Engineer: The target is a carboxymuconolactone decarboxylase family protein from unclassified Sorangiineae.

Target sequence: MPIQTGFVVHTAETAPEGSRPFLVGAKEQFGFVPAPMAKMASSPTVLESFLSNLPIFEKSSLSPIEREVVVMAVSVYNGCHYCVPMHTAILKRMDAPEDLINALRDGTRIGNPKLQALAEFTRRVLETRGHTGETALGAFFDAGFNQQSALDVVLGVSVFTLTTYAIRMTDAKLDPAFEAFKWTPVSGR

Starting minibinder: MKKIKFEGAENADLQAEYDAIVKEVEEFEEKYGDDDDEDAKAVVKYVYQKEAYGIYLKYLARKRAQ

Folding the sequences together gives this model.
């Protein structure tokens, strides 16, 4: 019999004490504990870090659409089977153009030049692990962004690398609410 | 949908913000409750609920700082 290494799917009742307020509130709010939270709850510090950084990122200089571009670029780059559908849903609620959503999910060119530059810079940060180089940074500034925006991209990369790594490692199952937007990572990722 | 009660008068601002989002969810469900597209409705409802949950997280953070 192979050894099972699966991560526990926590409920508000089974979770470690430090995770419990987050799961209690999620159960009350959503009627269920979202799969990523149920999996992360084994580590109260991971769960708290994940949830605490979301409102901080929302304060960034990036607009709501720009924040979602960064999040989708990270989620696709890291192959997050949960994040891509969920943020697709967020973009649809925002009435984002369908061609933008498709380009983000497929990793293809975005028609809006400023949003394309943002997605490219985000991928450059991921690929180089922050050593973007003057040419990439200059192109990002030429597109209408600035030093604050560049660091806000780093914040988004940090928040959603934690998120995507935790979800992928634990194999958190896609919640039914997002099944319509199911997405499979490219082979080898 | 359950409505979370925030403790303490100092959190009345967060309670008001949370309640406004909850009201939007209730209005959405009342207006579109009989609509054919159950998947689209579920997605919209979840995104509203995520916004309300975000206010709860601010409340938890404020409590820890006190």
């Amino acid at each position: 019999m192979p050894i099972q290494t699966g991560f526990v799917v926590h409920t508000a009742e089974t979770a470690p004490e430090g995770s419990r307020p987050f799961l209690v509130g999620a159960k009350e709010q959503f009627g269920f504990v979202p799969a990523p939270m149920a999996k992360m709850a084994s580590s109260p510090t991971v769960l708290e870090s994940f949830l605490s950084n979301l409102p901080i990122f929302e304060k960034s200089s990036l607009s709501p659409i720009e924040r979602e571009v960064v999040v989708m670029a990270v989620s696709v780059y890291n192959g997050c089977h949960y994040c891509v559908p969920m943020h697709t849903a967020i973009l649809k609620r925002m009435d984002a153009p369908e061609d933008l959503i498709n380009a983000l999910r497929d990793g293809t060119r975005i028609g809006n030049p400023k949003l394309q530059a943002l997605a490219e810079f985000t991928r450059r940060v991921l690929e180089t692990r922050g050593h973007t180089g003057e040419t990439a940074l200059g192109a990002f500034f030429d597109a209408g962004f600035n030093q604050q925006s560049a660091l806000d991209v780093v914040l988004g990369v940090s928040v959603f690398t934690l998120t995507t790594y935790a979800i992928r490692m634990t194999d958190a199952k896609l919640d039914p609410a997002f099944e319509a937007f199911k997405w499979t990572p490219v082979s080898g990722r | 949908m359950k409505k979370i009660k925030f403790e303490g008068a100092e959190n009345a601002d967060l309670q008001a913000e949370y309640d406004a989002i909850v009201k939007e969810v209730e209005e959405f469900e009342e207006k579109y409750g009989d609509d054919d597209d159950e998947d689209a409705k579920a997605v919209v409802k979840y995104v509203y609920q995520k916004e309300a949950y975000g206010i709860y997280l601010k409340y938890l953070a404020r409590k820890r700082a006190q």

Analyst: Every structure and binding outcome here is a prediction from a modeled interface, not a measurement.

Engineer: The first round is K2Y+L60Y. Binder K2 grazes target E28, and L60 rests against target P21 and F22. What happens?

Analyst: The pair is predicted to weaken binding. Y2 lies against E28, and Y60 keeps both of the leucine's partners. Those contacts don't explain the loss, and either tyrosine could be responsible.

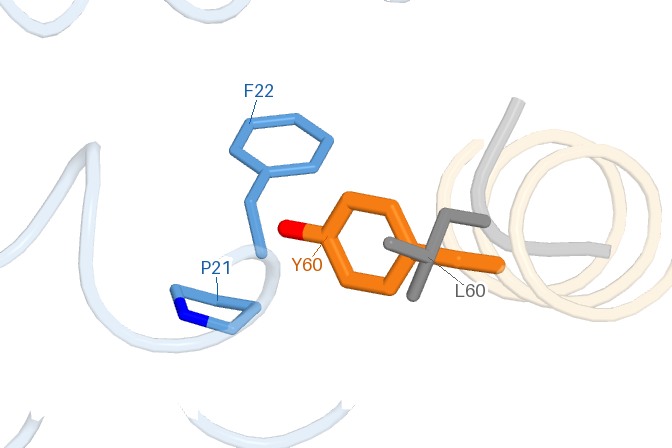
L60Y beside target P21 and F22, with the old side chain gray, the new one orange and target residues blue. Only one of the repeated predictions is pictured each time, with dashes for its possible hydrogen bonds; some don't hold up in repeat predictions, and the text doesn't count them.

Engineer: What about K50I+Y53L? Binder K50 touches target F30 and M86. Y53 hydrogen-bonds to the target's F22 backbone and contacts G25, A26, Q29, F30 and M37.

Analyst: Predicted affinity falls sharply, and the binder has no reliable placement. Leucine lacks tyrosine's broad ring and hydroxyl, a plausible cause, though K50I may contribute.

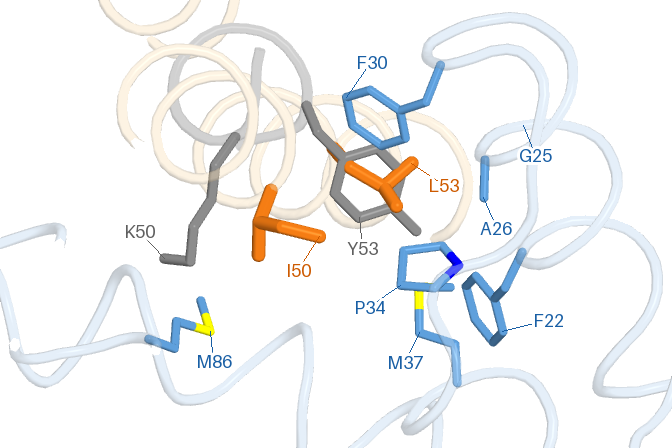
Y53L and K50I with target F22, G25, A26, F30, M37 and M86.

Engineer: And K50S+A52V? That changes the same lysine, plus binder A52, which only brushes target Q29.

Analyst: It is predicted to be neutral. S50 keeps F30 but loses M86, V52 meets Q29, and binder Y46 picks up target A177. The lysine seems dispensable here, unless the valine compensates. The starting design remains the incumbent.

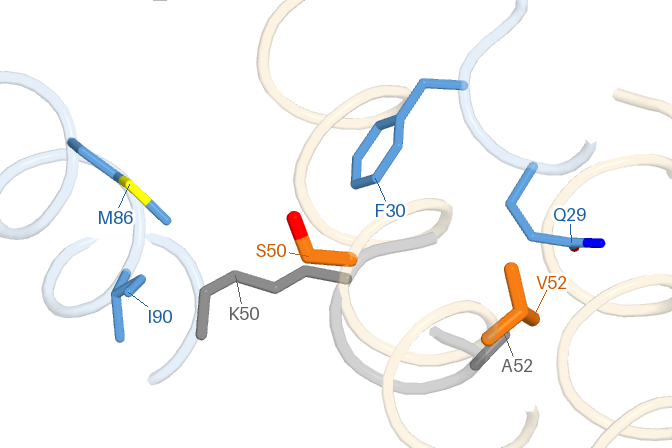
K50S and A52V with target Q29, F30, M86 and I90.

Engineer: Binder E51 has no consistent contact with the target. How does E51Y fare?

Analyst: It is predicted to be severely damaging, leaving the binding position uncertain. No lost contact accounts for that. Perhaps the ring crowds the target near I90 and R93, or the negative charge matters at a distance.

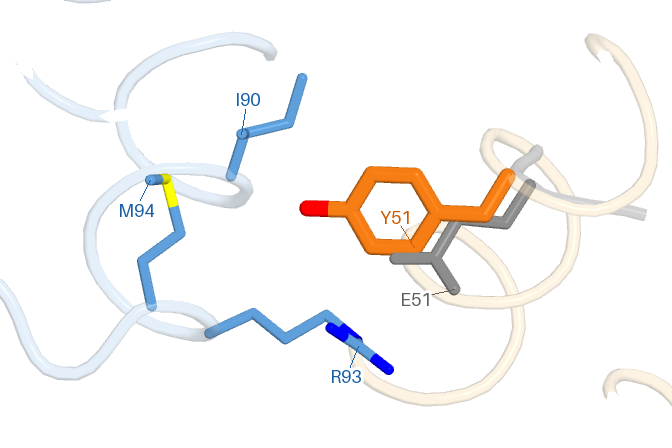
E51Y, laid onto the earlier design's pose, near target I90, R93 and M94.

Engineer: Take Q49L+L60Y. Binder Q49 hydrogen-bonds to the target's Q29 backbone and touches F30, while L60 sits on P21 and F22.

Analyst: This is predicted to diminish binding. L49 keeps F30 but cannot make the hydrogen bond, Y60 keeps its partners, and binder I4 leaves target E28. Both variants containing L60Y lose ground, which casts suspicion on it without isolating it.

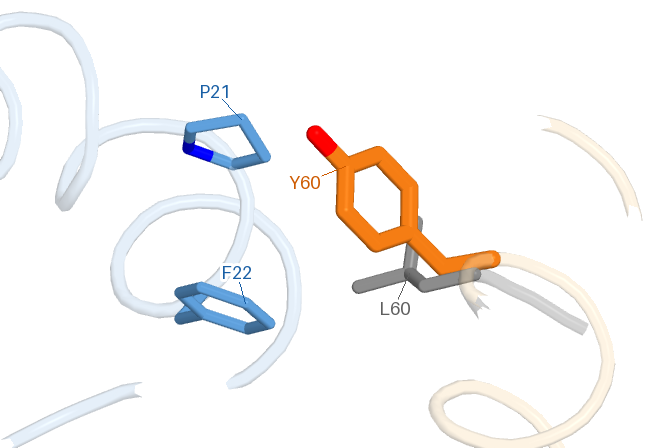
L60Y with target P21 and F22.

Engineer: What does L57E do? That binder leucine nestles against target F22 and L51.

Analyst: Predicted affinity falls, and the model cannot place the binder with confidence. A carboxylate is costly to strip of water, so it probably suits this oily patch poorly.

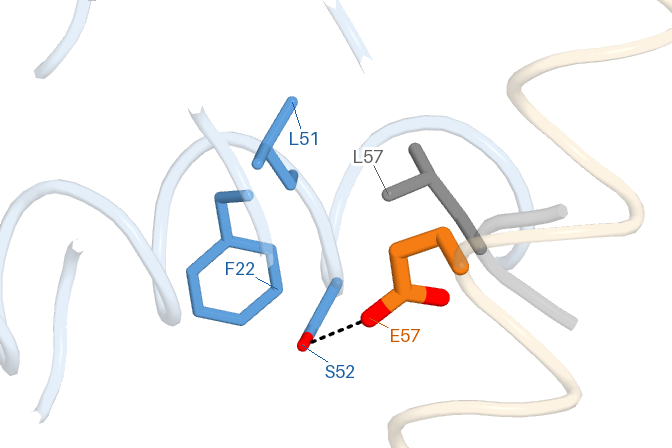
L57E near target F22, L51 and S52.

Engineer: Then Y46L+L57Q? Binder Y46 contacts target F30, M86 and F178, and L57 covers F22 and L51.

Analyst: The combination is predicted to be strongly deleterious, with no dependable pose. It removes an aromatic ring from one hydrophobic patch and brings a polar amide to another. Either or both could matter.

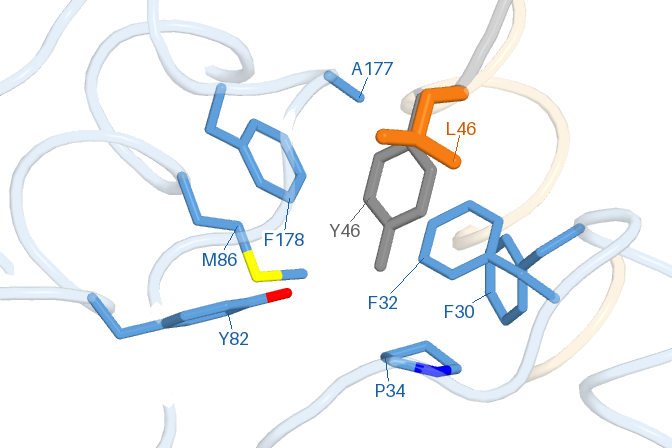
Y46L among target F30, F32, Y82, M86 and F178.

Engineer: How about V47E+L57W? Binder V47 leans on target R93, and L57 again starts against F22 and L51.

Analyst: It is predicted to weaken binding greatly, and no convincing arrangement emerges. Glutamate could in principle pair with R93, but nothing shows that here. Tryptophan may be too bulky, so position 57 may need leucine's size as well as its hydrophobicity, though V47E clouds that inference.

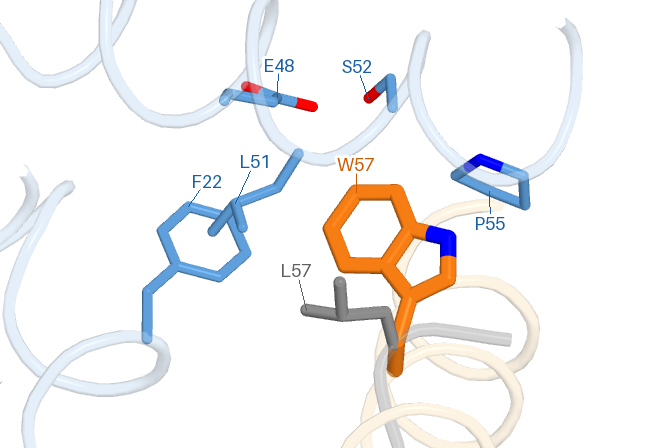
L57W near target F22, E48, L51, S52 and P55.

Engineer: Consider Y18H. Binder Y18, on the first helix, touches target Q29 and hydrogen-bonds to it.

Analyst: That mutation is predicted to strengthen binding, and it joins the incumbent. H18 keeps both interactions. Binder M1 now meets Q29, and K2's backbone hydrogen-bonds to E28 and Q29, while I4 loses E28 and Q49 loses its bond to the Q29 backbone. The smaller ring may let the binder's N-terminus settle against the target.

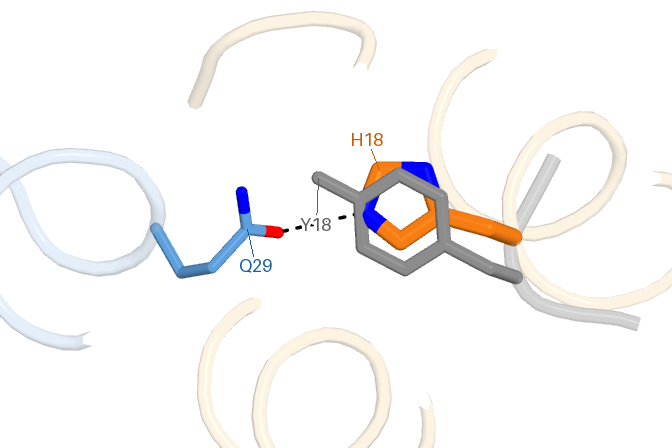
Y18H beside target Q29.

Engineer: On that background, what about D39M? Binder D39 touches target A180.

Analyst: Predicted affinity drops. M39 keeps A180 and adds A177, and the I4 contact and Q49 hydrogen bond return, so the contacts offer no explanation. Aspartate often stabilizes the beginning of a helix, and it may serve that role here.

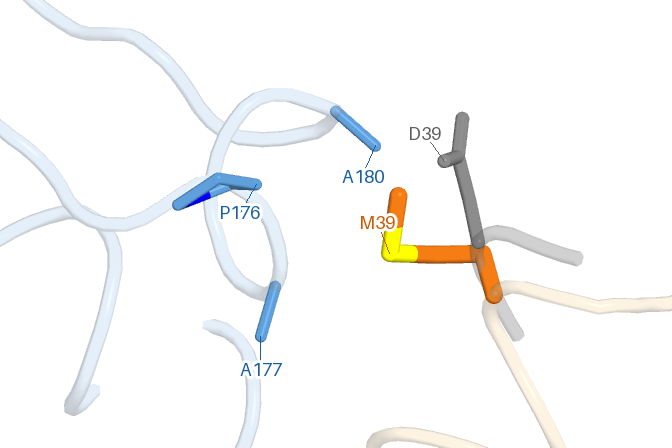
D39M near target P176, A177 and A180.

Engineer: And Q49M+K50V? In the incumbent, Q49 touches target Q29 and F30, and K50 touches F30.

Analyst: The pair is predicted to be very damaging. Both new residues contact F30, but binder K2 loses its backbone bond to E28, Y46 loses M86, and V44 loses R93. Valine, like the earlier isoleucine at 50, branches near the backbone and may fit this helix poorly. Neither appears alone, so that remains tentative.

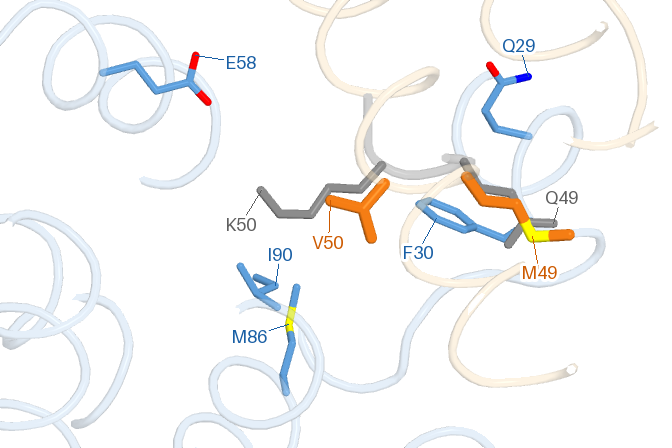
K50V and Q49M with target Q29, F30, E58, M86 and I90.

Engineer: What of K2M? Binder K2's backbone hydrogen-bonds to target E28 and Q29.

Analyst: It is predicted to be tolerated, with no clear gain, so the incumbent stands. M2 loses the E28 bond but keeps the Q29 bond and lies against that residue, as does binder A52. The lysine's charge appears unnecessary.

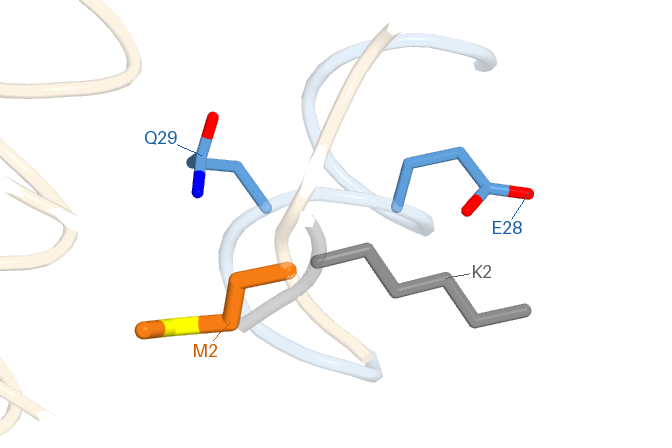
K2M beside target E28 and Q29.

Engineer: How does K2I+L60I compare? K2 has those backbone bonds, and binder L60 contacts target P21 and F22.

Analyst: It is predicted to be deleterious. I2 keeps both bonds and rests on E28, while I60 holds F22 but loses P21. Even a new salt bridge from binder K50 to target E58 doesn't offset the change. Leucine's shape may suit position 60 better, though K2I could share the blame.

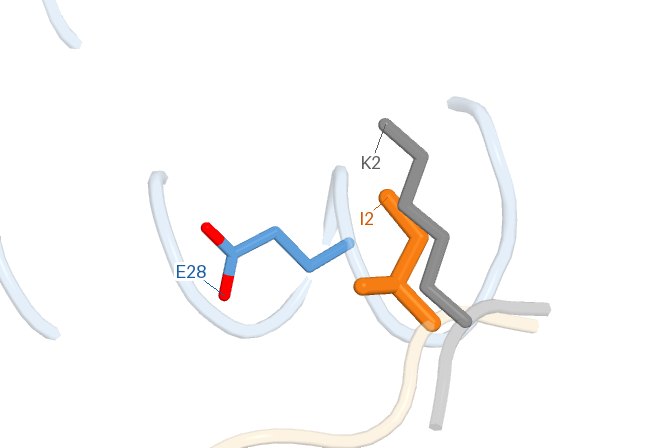
K2I beside target E28.

Engineer: Now V44T+V47F. Both binder valines touch target R93.

Analyst: Together they are predicted to boost binding, and both enter the incumbent. T44 only skims R93, while F47 reaches I90, R93 and F178. Binder V43 loses target F181, and Y46 loses M86. The ring plausibly fills hydrophobic space beyond valine's reach, although the threonine's share is unknown.

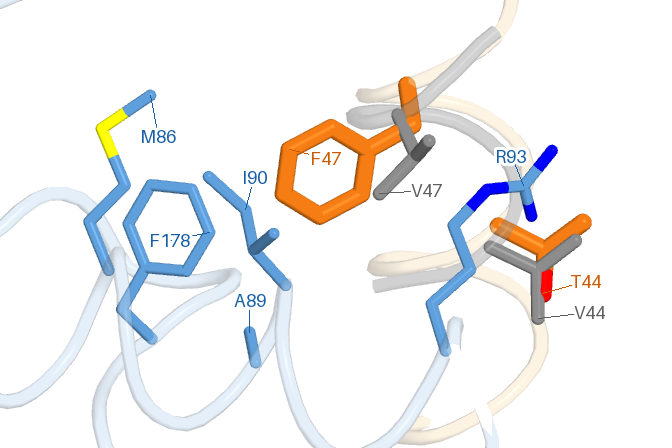
V47F and V44T with target M86, A89, I90, R93 and F178.

Engineer: What about I4L+Q49A? Binder I4 now touches target Q29. Q49 contacts Q29 and F30 and hydrogen-bonds to the F30 backbone.

Analyst: Predicted affinity rises, so both carry forward. L4 just grazes E28 and Q29, and A49 keeps only F30. Binder K2 settles against E28 and A52 against Q29, while H18 lets go of Q29. Alanine favors helices and may ease crowding, which would fit the setbacks involving leucine and methionine at 49, but all these changes come in pairs.

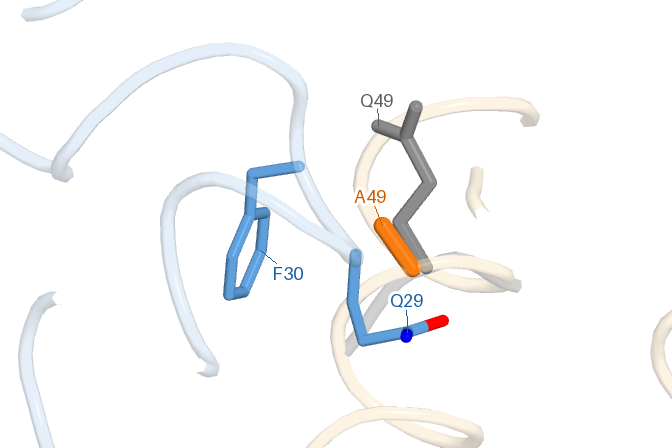
Q49A beside target Q29 and F30.

Engineer: Which design is best overall?

Analyst: The one carrying I4L+Y18H+V44T+V47F+Q49A. It is predicted to bind far more strongly than the start, with a confidently modeled interface.

Final sequence: MKKLKFEGAENADLQAEHDAIVKEVEEFEEKYGDDDDEDAKAVTKYFYAKEAYGIYLKYLARKRAQ

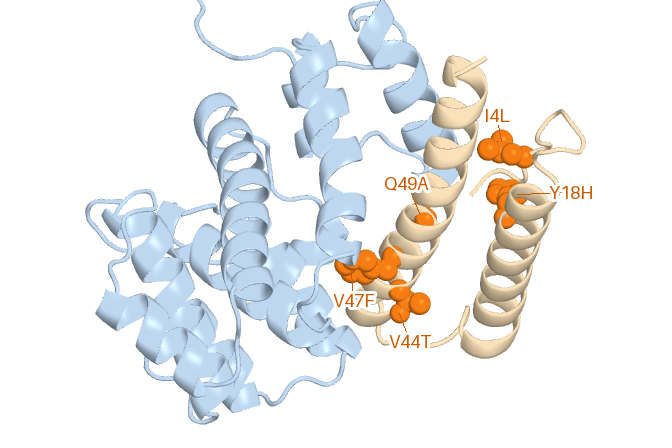
The final complex, with the target pale blue, the binder pale orange and side chains that differ from the start as orange spheres.

Engineer: So what does this target want from a binder?

Analyst: The predictions favor a helix presenting aromatic and aliphatic side chains to a largely hydrophobic surface. Binder Y46 covers target F30, F32, A177 and F178, and F47 covers M86, I90, R93 and F178. Y53 spans the surface around A26, F30 and M37 while hydrogen-bonding to the F22 backbone, and Y56 bonds to the P21 backbone. Leucines suit binder position 57, against F22 and L51, and position 60, against P21 and F22.

Around target E28, Q29 and F30, they favor backbone hydrogen bonds from the binder's N-terminus, histidine over tyrosine at binder position 18, and probably a small residue at 49.

They disfavor the single mutations L57E, E51Y and D39M. Paired changes also caution against replacing Y46, Y53 or L60, putting glutamine or tryptophan at 57, or placing valine or isoleucine at 50. Extra contacts alone do not guarantee a predicted gain.